Acidic and basic side chains crowd one face of this DNA replication complex GINS family protein, from a Candidatus Aenigmatarchaeota archaeon, with greasy patches and exposed backbone between them. An antibody Fv binding there had to cover the nonpolar surface while finding partners for the charges it shielded from water. All structures and rankings here came from computational prediction, and nothing was measured.

The target, possibly one domain of the protein: MLTFEMIRKFAHEEKTSSKLVELPKDFFKEVKDYLERKSQVERSKEDLWELESARMVLNDLLEMREKKILIAAFYYVKSGVKPENLIGAEKEFFKKVVESIKELREKRKEEMSDEKKNLTTVAFLESLPAFVGTDMKTYGPFNKGDIATLPEDVAELLLKKGVVRVVNG

The starting Fv: VH: QVQLKESGPGLVAPSQSLSITCTVSGFSVSSYWIHWVRQPPGKGLEWLGVIGRRGSTQYNSALMSRLSINRDNSKSQVFLKLNSLQTDDTAIYYCARLRLSEDDAEDYWGQGTLVTVSA VL: DIQMTQSPASLSASVGETVTITCRASENIGNSVAWYQHKQGKSPQLLVYNADNLDEGVPSRFSGSGSGTQFSLKINSLQPEDFGSYYCQHDLLLPFTFGGGTKLEIK

Predicted structure:
Amino acid sequence: MLTFEMIRKFAHEEKTSSKLVELPKDFFKEVKDYLERKSQVERSKEDLWELESARMVLNDLLEMREKKILIAAFYYVKSGVKPENLIGAEKEFFKKVVESIKELREKRKEEMSDEKKNLTTVAFLESLPAFVGTDMKTYGPFNKGDIATLPEDVAELLLKKGVVRVVNG
Amino acid sequence: QVQLKESGPGLVAPSQSLSITCTVSGFSVSSYWIHWVRQPPGKGLEWLGVIGRRGSTQYNSALMSRLSINRDNSKSQVFLKLNSLQTDDTAIYYCARLRLSEDDAEDYWGQGTLVTVSA
Amino acid sequence: DIQMTQSPASLSASVGETVTITCRASENIGNSVAWYQHKQGKSPQLLVYNADNLDEGVPSRFSGSGSGTQFSLKINSLQPEDFGSYYCQHDLLLPFTFGGGTKLEIK
Repeated sequence: MLTFEMIRKFAHEEKTSSKLVELPKDFFKEVKDYLERKSQVERSKEDLWELESARMVLNDLLEMREKKILIAAFYYVKSGVKPENLIGAEKEFFKKVVESIKELREKRKEEMSDEKKNLTTVAFLESLPAFVGTDMKTYGPFNKGDIATLPEDVAELLLKKGVVRVVNG
Repeated sequence: QVQLKESGPGLVAPSQSLSITCTVSGFSVSSYWIHWVRQPPGKGLEWLGVIGRRGSTQYNSALMSRLSINRDNSKSQVFLKLNSLQTDDTAIYYCARLRLSEDDAEDYWGQGTLVTVSA
Repeated sequence: DIQMTQSPASLSASVGETVTITCRASENIGNSVAWYQHKQGKSPQLLVYNADNLDEGVPSRFSGSGSGTQFSLKINSLQPEDFGSYYCQHDLLLPFTFGGGTKLEIK
């Protein structure tokens, strides 16, 4: 059963460690149960102060973990080192941050290149569903006869498959 | 003579990163799209990603957060990096130059390199 | 992403028999299907590209067919060297995907 003393201990350990600290597997359920128990007691001045203090300490603990997860995602992209002790929704959050960093880095590469030189205008000979190009942009869907300007590498692959033709002046 | 050859670490621990080098000969590595494919033991072929002639990349959607492909044209090499290894990343890894149409160059595959992810 | 559903997952046949392996694409991919043979210990070998074109050096007992979403690989008069695994792959749009494979075993 989670107590205020245990919450303070977890927060202190998180504050003094540079890495994510191990929390119980069902930590968020235990927090929910603790807050429910404390909200149902007769409200002395001391009870109200404990509940508010617990909320503040929990918020601090979770914010410290969020910062560590952001930093861990950065180093995962840089060096491949995966963090330990992610729990619950933190696992999915970490994955999404990693994907976002990679996407940002790809978009920066595009902005620093000469995009005007790498485009090809094609006419579609067949219908195609929507797809994501190598520039991370969504194209289509397209119908037979549609005309579009595509990245050169996307156009190259579609030309090889015979589903588009180059439209020139 | 067109050849592709993979070189990898053999055995790697979980949570570490895998790096595999594809060394090509008989053609310019920047003139063709180079694909990566793997096969886990007892399972089917899985397409991993590609690097294009101008260095653009695209990856298997399920692995995108852990994969990167890079190239060094002066060394005729393509690199595959897979982060945060799990035991189900154990597989034979191939690099390949794929034929997509009648007018394309011929299909060429490396011999493959086995990577085992084990504690 | 475009998915390829391949059947059957395994198939037993005798030398001299004719077998057919099928793939279904989740989207219309025209003729953008390749078929590969993969024997244990070897690299995948392209058999068919663009649904029905045999690659160089592939025996004429192999044939591909289909368009749109339904595709087949047919092997006439099986030979001992034909046993192994077979995969379809779509190559219309990135990312490419393989079917689940068919293991062809001697009966």

Numbering runs sequentially along each chain. Antibody residues carry a VH or VL label, and unlabelled ones belong to the target. In the starting model, VH Trp33 lay against Asp153, Glu156 and Leu157 of a target helix, with two CDR-H2 arginines pairing with its acids. VH Asp104 and VL Asp91 met Lys160 and Lys161, and three CDR-L3 leucines covered the nonpolar ground alongside. This design served as the current lead until a variant outranked it.

The first step put leucine in place of VH Arg53, which formed a salt bridge with Glu156. It also put asparagine in place of VL Leu92, which touched Leu128 and Val163, and isoleucine in place of VL Leu94, which touched Leu157. The variant ranked lower and gave no reliable pose. Losing an ion pair and setting a polar amide on a greasy patch were both plausible costs.

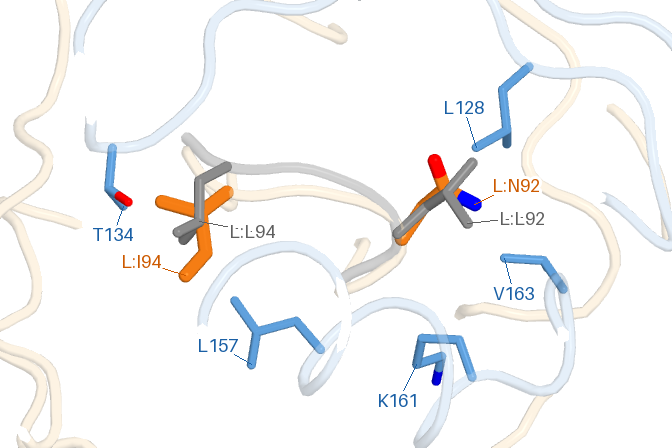
VL Asn92 and Ile94 overlaid on the lead's pose near Leu128, Leu157 and Val163, with old side chains gray, new ones orange and target residues blue. Dashes in these pictures mark polar contacts in a single prediction; the description keeps to bonds found in a majority of the models.

Next came asparagine in place of VH Ser56, which touched Thr134 and hydrogen-bonded to Asp153. Glycine went in place of both VL Ser32, which grazed Lys161, and VL Leu93, which rested on Pro129 and Phe131. The ranking fell far below the lead's, and the model could not place the Fv with confidence. The glycines may have removed useful packing and loosened their loops.

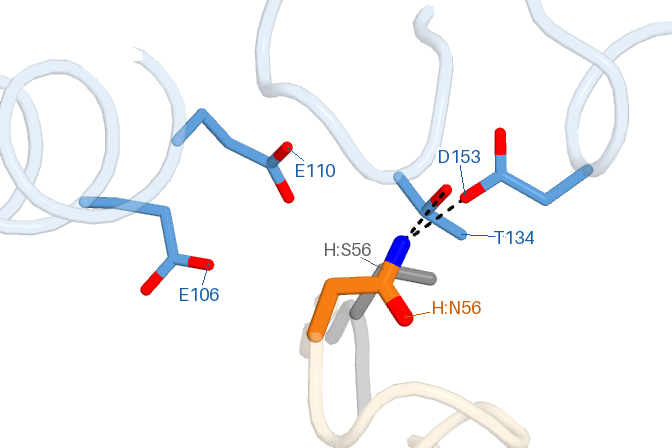
Asparagine in place of VH Ser56, near Thr134 and Asp153.

Step three put phenylalanine in place of VH Leu100, whose backbone hydrogen-bonded to Lys161, and of VL Ser32, beside that same lysine. Valine went in place of VL Leu93, over Pro129 and Phe131. This variant ranked about level, so the lead was kept. In a shifted pose, VH Phe100 met Gly133 and Thr134, VL Phe32 met Leu128 and Lys161, and VL Val93 retained only Phe131. VH Trp33 traded Asp153 and Glu156 for Val132, Thr134 and Met136, so gains and losses apparently cancelled.

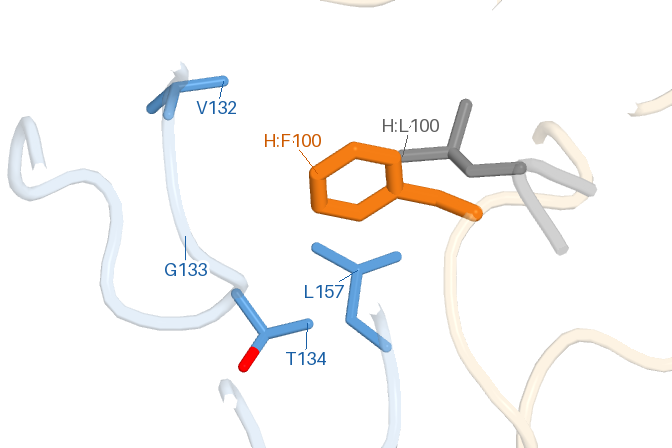
Phenylalanine in place of VH Leu100 near Gly133 and Thr134, with the earlier Fv overlaid on the new pose.

Asparagine in place of VH Ser56, the neighbour of Thr134 and Asp153, was then tried alone. The ranking hardly moved, and the lead stayed. The amide touched both residues, now hydrogen-bonding to Thr134, while VH Met64 lost contact with Met136. One hydrogen bond seemed as good as another here, which pointed to the glycines as the likelier trouble in step two.

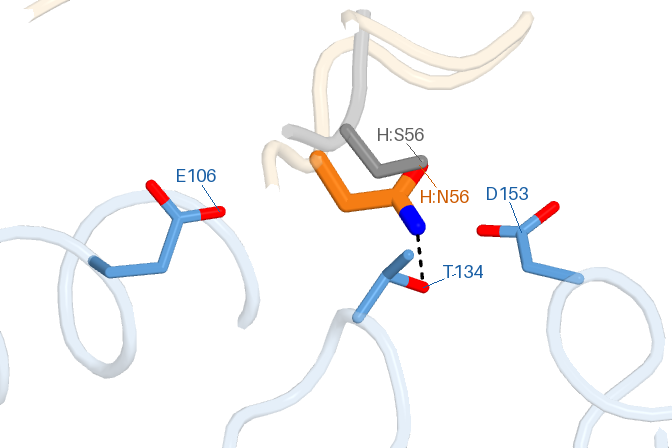
VH Asn56 in place of serine, with Glu106, Thr134 and Asp153.

The fifth step put glutamate in place of VH Trp33, which lay along the helix and hydrogen-bonded to Glu156. With it came asparagine in place of VH Arg53, another partner of Glu156, and phenylalanine in place of VL Leu94, against Leu157. The design ranked far lower, with no trustworthy pose. A carboxylate facing Asp153 and Glu156 would probably be repelled, especially with a neighbouring positive charge gone.

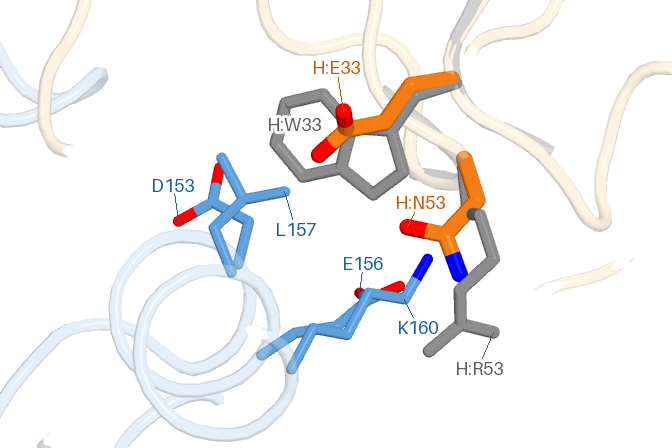
VH Glu33 and Asn53 overlaid on the lead's pose near Asp153, Glu156 and Leu157.

Another step combined glycine in place of VH Ser56, aspartate in place of VL Ser32 and tyrosine in place of VL Leu94. The old residues had contacted Thr134 and Asp153, Lys161, and Leu157, respectively. It too ranked far lower, and its placement was uncertain. Glycine gave up a side-chain hydrogen bond and tyrosine may have buried an unpaired hydroxyl, but their effects could not be separated.

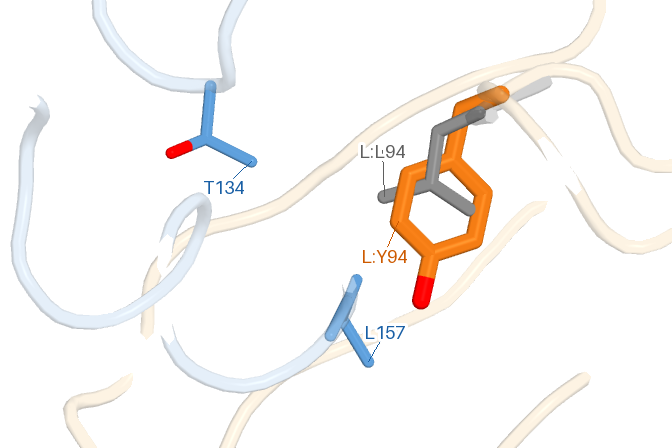
VL Tyr94 overlaid on the lead's pose near Thr134 and Leu157.

Step seven put glutamate in place of VH Thr57, which brushed Thr134, and leucine in place of VL Asp91, the salt-bridge partner of Lys161. Asparagine again went in place of VL Leu92, on Leu128 and Val163. A far lower ranking followed, without a dependable pose. CDR-L3 now offered grease to a charge and a polar group to grease, a likely double mismatch.

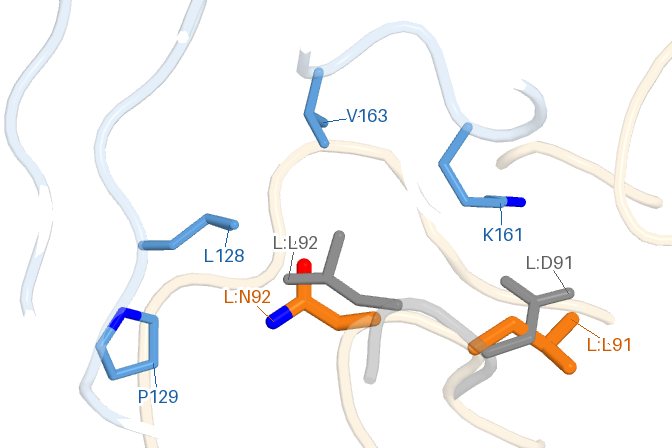
VL Leu91 and Asn92 overlaid on the lead's pose near Leu128, Lys161 and Val163.

Arginine in place of VH Trp33, on the helix, was then joined by tryptophan in place of VH Ser101, which skimmed Lys160. Glutamine went in place of VL Asp91, opposite Lys161. The combination ranked far lower and found no convincing pose. Arginine might suit the nearby acids, but it would poorly replace a broad ring over Leu157, and glutamine could not balance the lysine's charge.

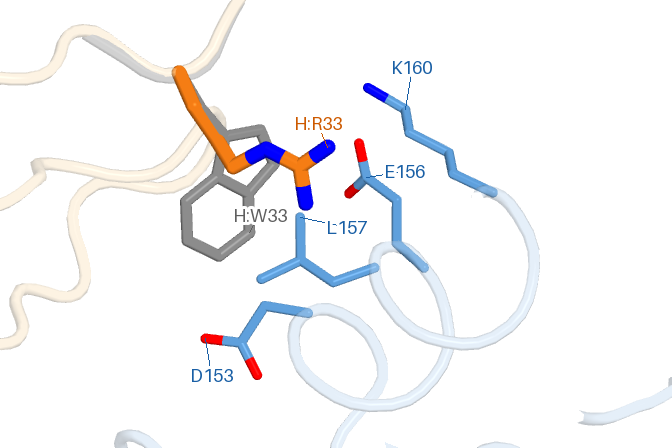
VH Arg33 overlaid on the lead's pose near Asp153, Glu156, Leu157 and Lys160.

The ninth step put phenylalanine in place of VH Arg53, paired with Glu156, and lysine in place of VH Arg54, paired with Glu152 and Asp153. Leucine went in place of VH Thr57, at the edge of Thr134. This ranked far below the lead, again with the pose unresolved. The acidic cluster may have missed the arginines, whose guanidinium groups can donate several hydrogen bonds at once.

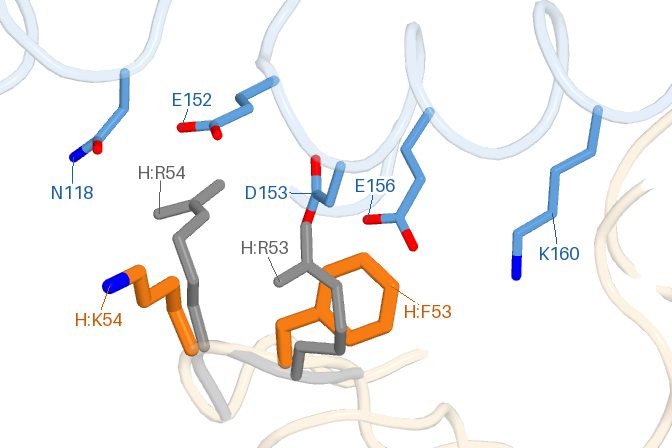
VH Phe53 and Lys54 overlaid on the lead's pose near Glu152, Asp153 and Glu156.

Step ten was histidine in place of VL Gly30, a CDR-L1 residue with no consistent target contact. The variant ranked far higher and became the current lead. The imidazole lay against Glu126, and the histidine hydrogen-bonded to the backbone of Ser127. This substitution alone accounted for the gain, probably by extending the interface without sacrificing an existing contact.

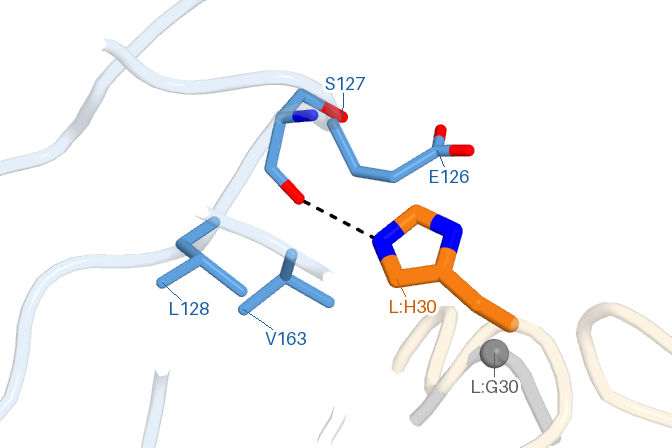
Histidine in place of VL Gly30, with Glu126, Ser127 and Leu128.

Onto that lead went threonine in place of VH Ser30, phenylalanine in place of VH Gly52 and glutamate in place of VL Asp55. None of the old residues steadily touched the target. Ranking higher, this design took over as lead. VH Phe52 packed against Thr134 and Asp153, VH Thr30 just reached Glu110, and VL Glu55 stayed clear. VH Trp33 gained Lys160 but lost Asp153 and its hydrogen bond to Glu156, while VH Gln58 replaced VH Ser56 against Thr134. The new ring filling unused space was the likeliest explanation, though it was never tested alone.

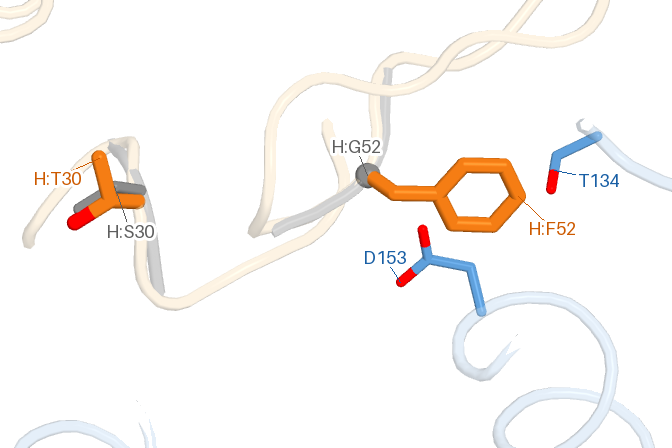
VH Phe52 and Thr30 shown with Thr134 and Asp153, with the earlier Fv overlaid on the new pose.

The twelfth step put tyrosine in place of VH Phe52, against Thr134 and Asp153, and arginine in place of VH Leu100, whose backbone bonded to Lys161. Serine went in place of VH Ala105, which grazed Glu99. The result ranked far lower. VH Tyr52 kept the same neighbours, VH Ser105 made no steady contact, and VH Trp33 lost Lys160. VH Arg100 added contacts with Leu157 and Lys161, but brought its positive charge close to that lysine, and repulsion may have outweighed them.

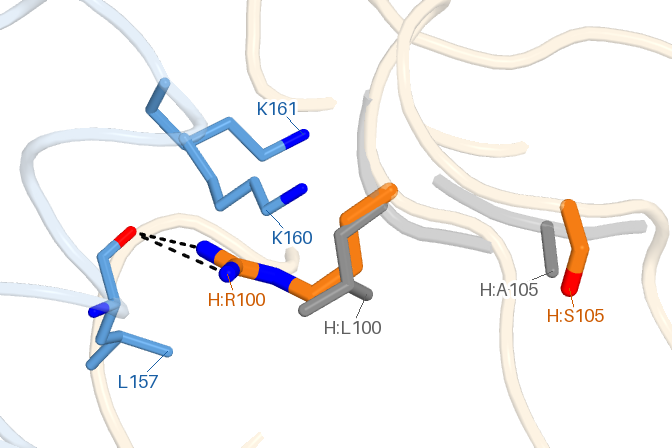
VH Arg100 and Ser105 shown with Leu157, Lys160 and Lys161, with the earlier Fv overlaid on the new pose.

Tyrosine in place of VH Thr57, barely on Thr134, came next, with arginine in place of VH Gln58, which touched Thr134 and hydrogen-bonded to the Val132 backbone. Aspartate went in place of VH Glu102, then salt-bridged to Lys82. The variant ranked lower. VH Tyr57 hydrogen-bonded to Glu106, and VH Arg58 held Val132 but left Thr134. VH Asp102, one carbon shorter, no longer reached Lys82, and a bridge between VL Glu56 and Lys95 also vanished. The two lost ion pairs probably cost more than the new bond repaid.

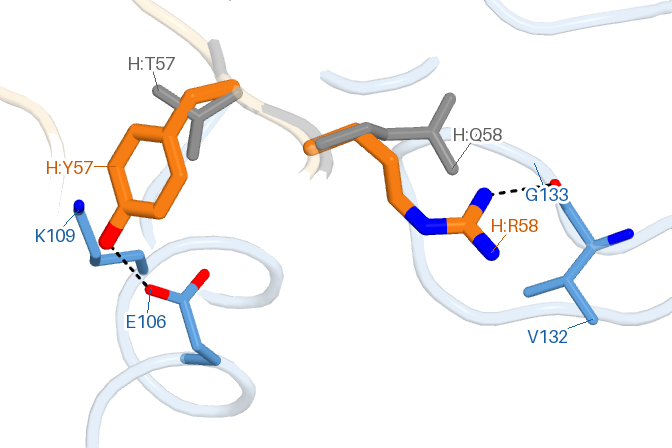
VH Tyr57 and Arg58 near Glu106, Val132 and Gly133, with the earlier Fv overlaid on the new pose.

Step fourteen repeated tyrosine in place of VH Phe52, on Thr134 and Asp153. It added phenylalanine in place of VL Glu27, on Pro129, and glutamate in place of VL Ser32, near Lys161. The ranking dropped far below the lead's. VH Tyr52 kept its contacts, VL Phe27 spread over Ser127 to Pro129, and VL Glu32 paired with Lys161. However, the pose shifted: VH Arg54 gained Glu156, but VH Arg53 lost its bridge to Glu106 and VL His30 its bond to Ser127. Those losses may explain the fall, although the tyrosine, shared with step twelve, was also suspect.

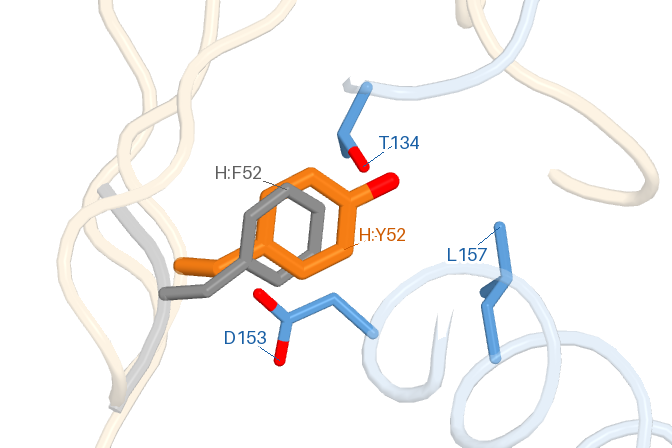
Tyrosine in place of VH Phe52, with Thr134, Asp153 and Leu157.

The following step put tyrosine in place of VH Ala105, just touching Glu99, and tryptophan in place of VL Leu92, now against Leu128, Lys161 and Val163. Tyrosine also went in place of VL Phe96, on Leu157. This design ranked far lower and could not be confidently positioned. All three side chains grew, so crowding was a reasonable guess.

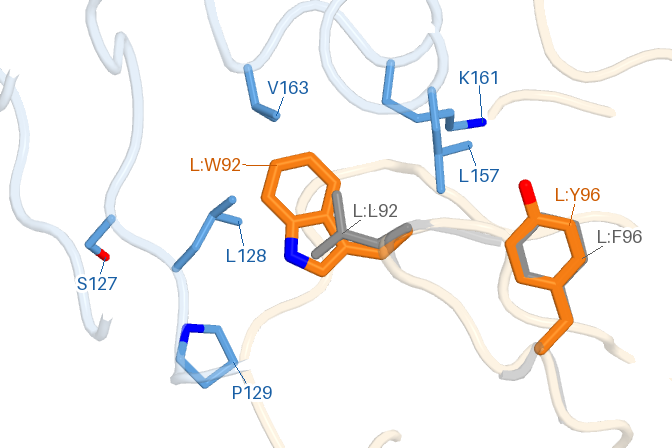
VL Trp92 and Tyr96 overlaid on the lead's pose near Leu128, Leu157, Lys161 and Val163.

Step sixteen put leucine in place of VH Val29, which had no steady contact. Phenylalanine went in place of both VH Gln58, on Val132 and Thr134, and VL Leu94, on Leu157. The variant ranked higher and became the lead. VH Phe58 gave up the backbone hydrogen bond but lay across Val132, Gly133 and Thr134. VL Phe94 kept Leu157, and VH Leu29 remained off the target. Broader aromatic packing probably helped, though no substitution was isolated. VL Phe94 had also appeared in step five, which suggested that the VH substitutions were responsible there.

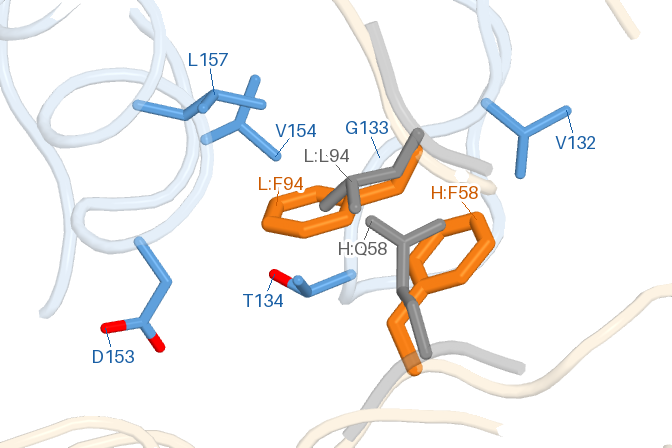
VH Phe58 and VL Phe94 with Val132, Gly133, Thr134 and Leu157.

That lead was the best design overall, ranking far higher than the start with a confidently predicted interface. It carried VH Leu29, Thr30, Phe52 and Phe58, and VL His30, Glu55 and Phe94.

Its sequence: VH: QVQLKESGPGLVAPSQSLSITCTVSGFSLTSYWIHWVRQPPGKGLEWLGVIFRRGSTFYNSALMSRLSINRDNSKSQVFLKLNSLQTDDTAIYYCARLRLSEDDAEDYWGQGTLVTVSA VL: DIQMTQSPASLSASVGETVTITCRASENIHNSVAWYQHKQGKSPQLLVYNADNLEEGVPSRFSGSGSGTQFSLKINSLQPEDFGSYYCQHDLLFPFTFGGGTKLEIK

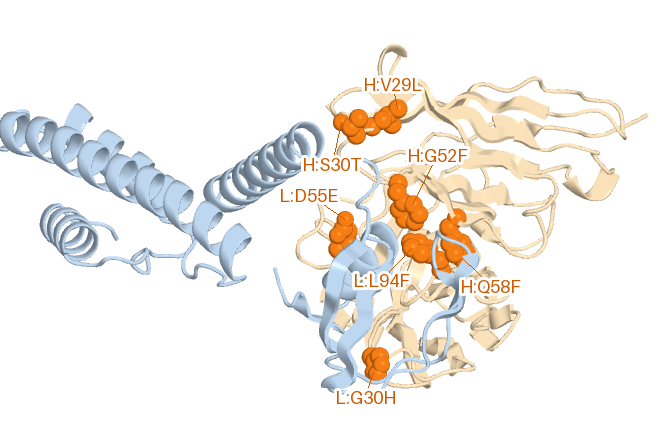
The final complex, target pale blue and Fv pale orange, with side chains that differ from the start as orange spheres.

The predictions favored matching this surface patch by patch. Arginines at VH 53 and 54 faced Glu106, Glu156 and Glu152, while carboxylates at VL 91, VH 104 and VH 102 met Lys161, Lys160 and Lys82. Between them, the preferred design set VH Trp33 and phenylalanines at VL 94 and 96 around Leu157, and leucines at VL 92 and 93 on Val163, Pro129 and Phe131. The clearest gain came from histidine at VL 30 reaching the Glu126–Ser127 loop. Phenylalanines at VH 52 and 58, covering Thr134, accompanied the other gains, and VH 56 accepted serine or asparagine.

The warnings were less certain, since every lower-ranked variant combined substitutions. Still, the predictions argued against replacing VH Trp33, removing or shortening salt-bridge partners, bringing a positive charge near Lys161, making VL 92 polar or bulky, stripping VL 93 to glycine, and adding a hydroxyl to VH Phe52.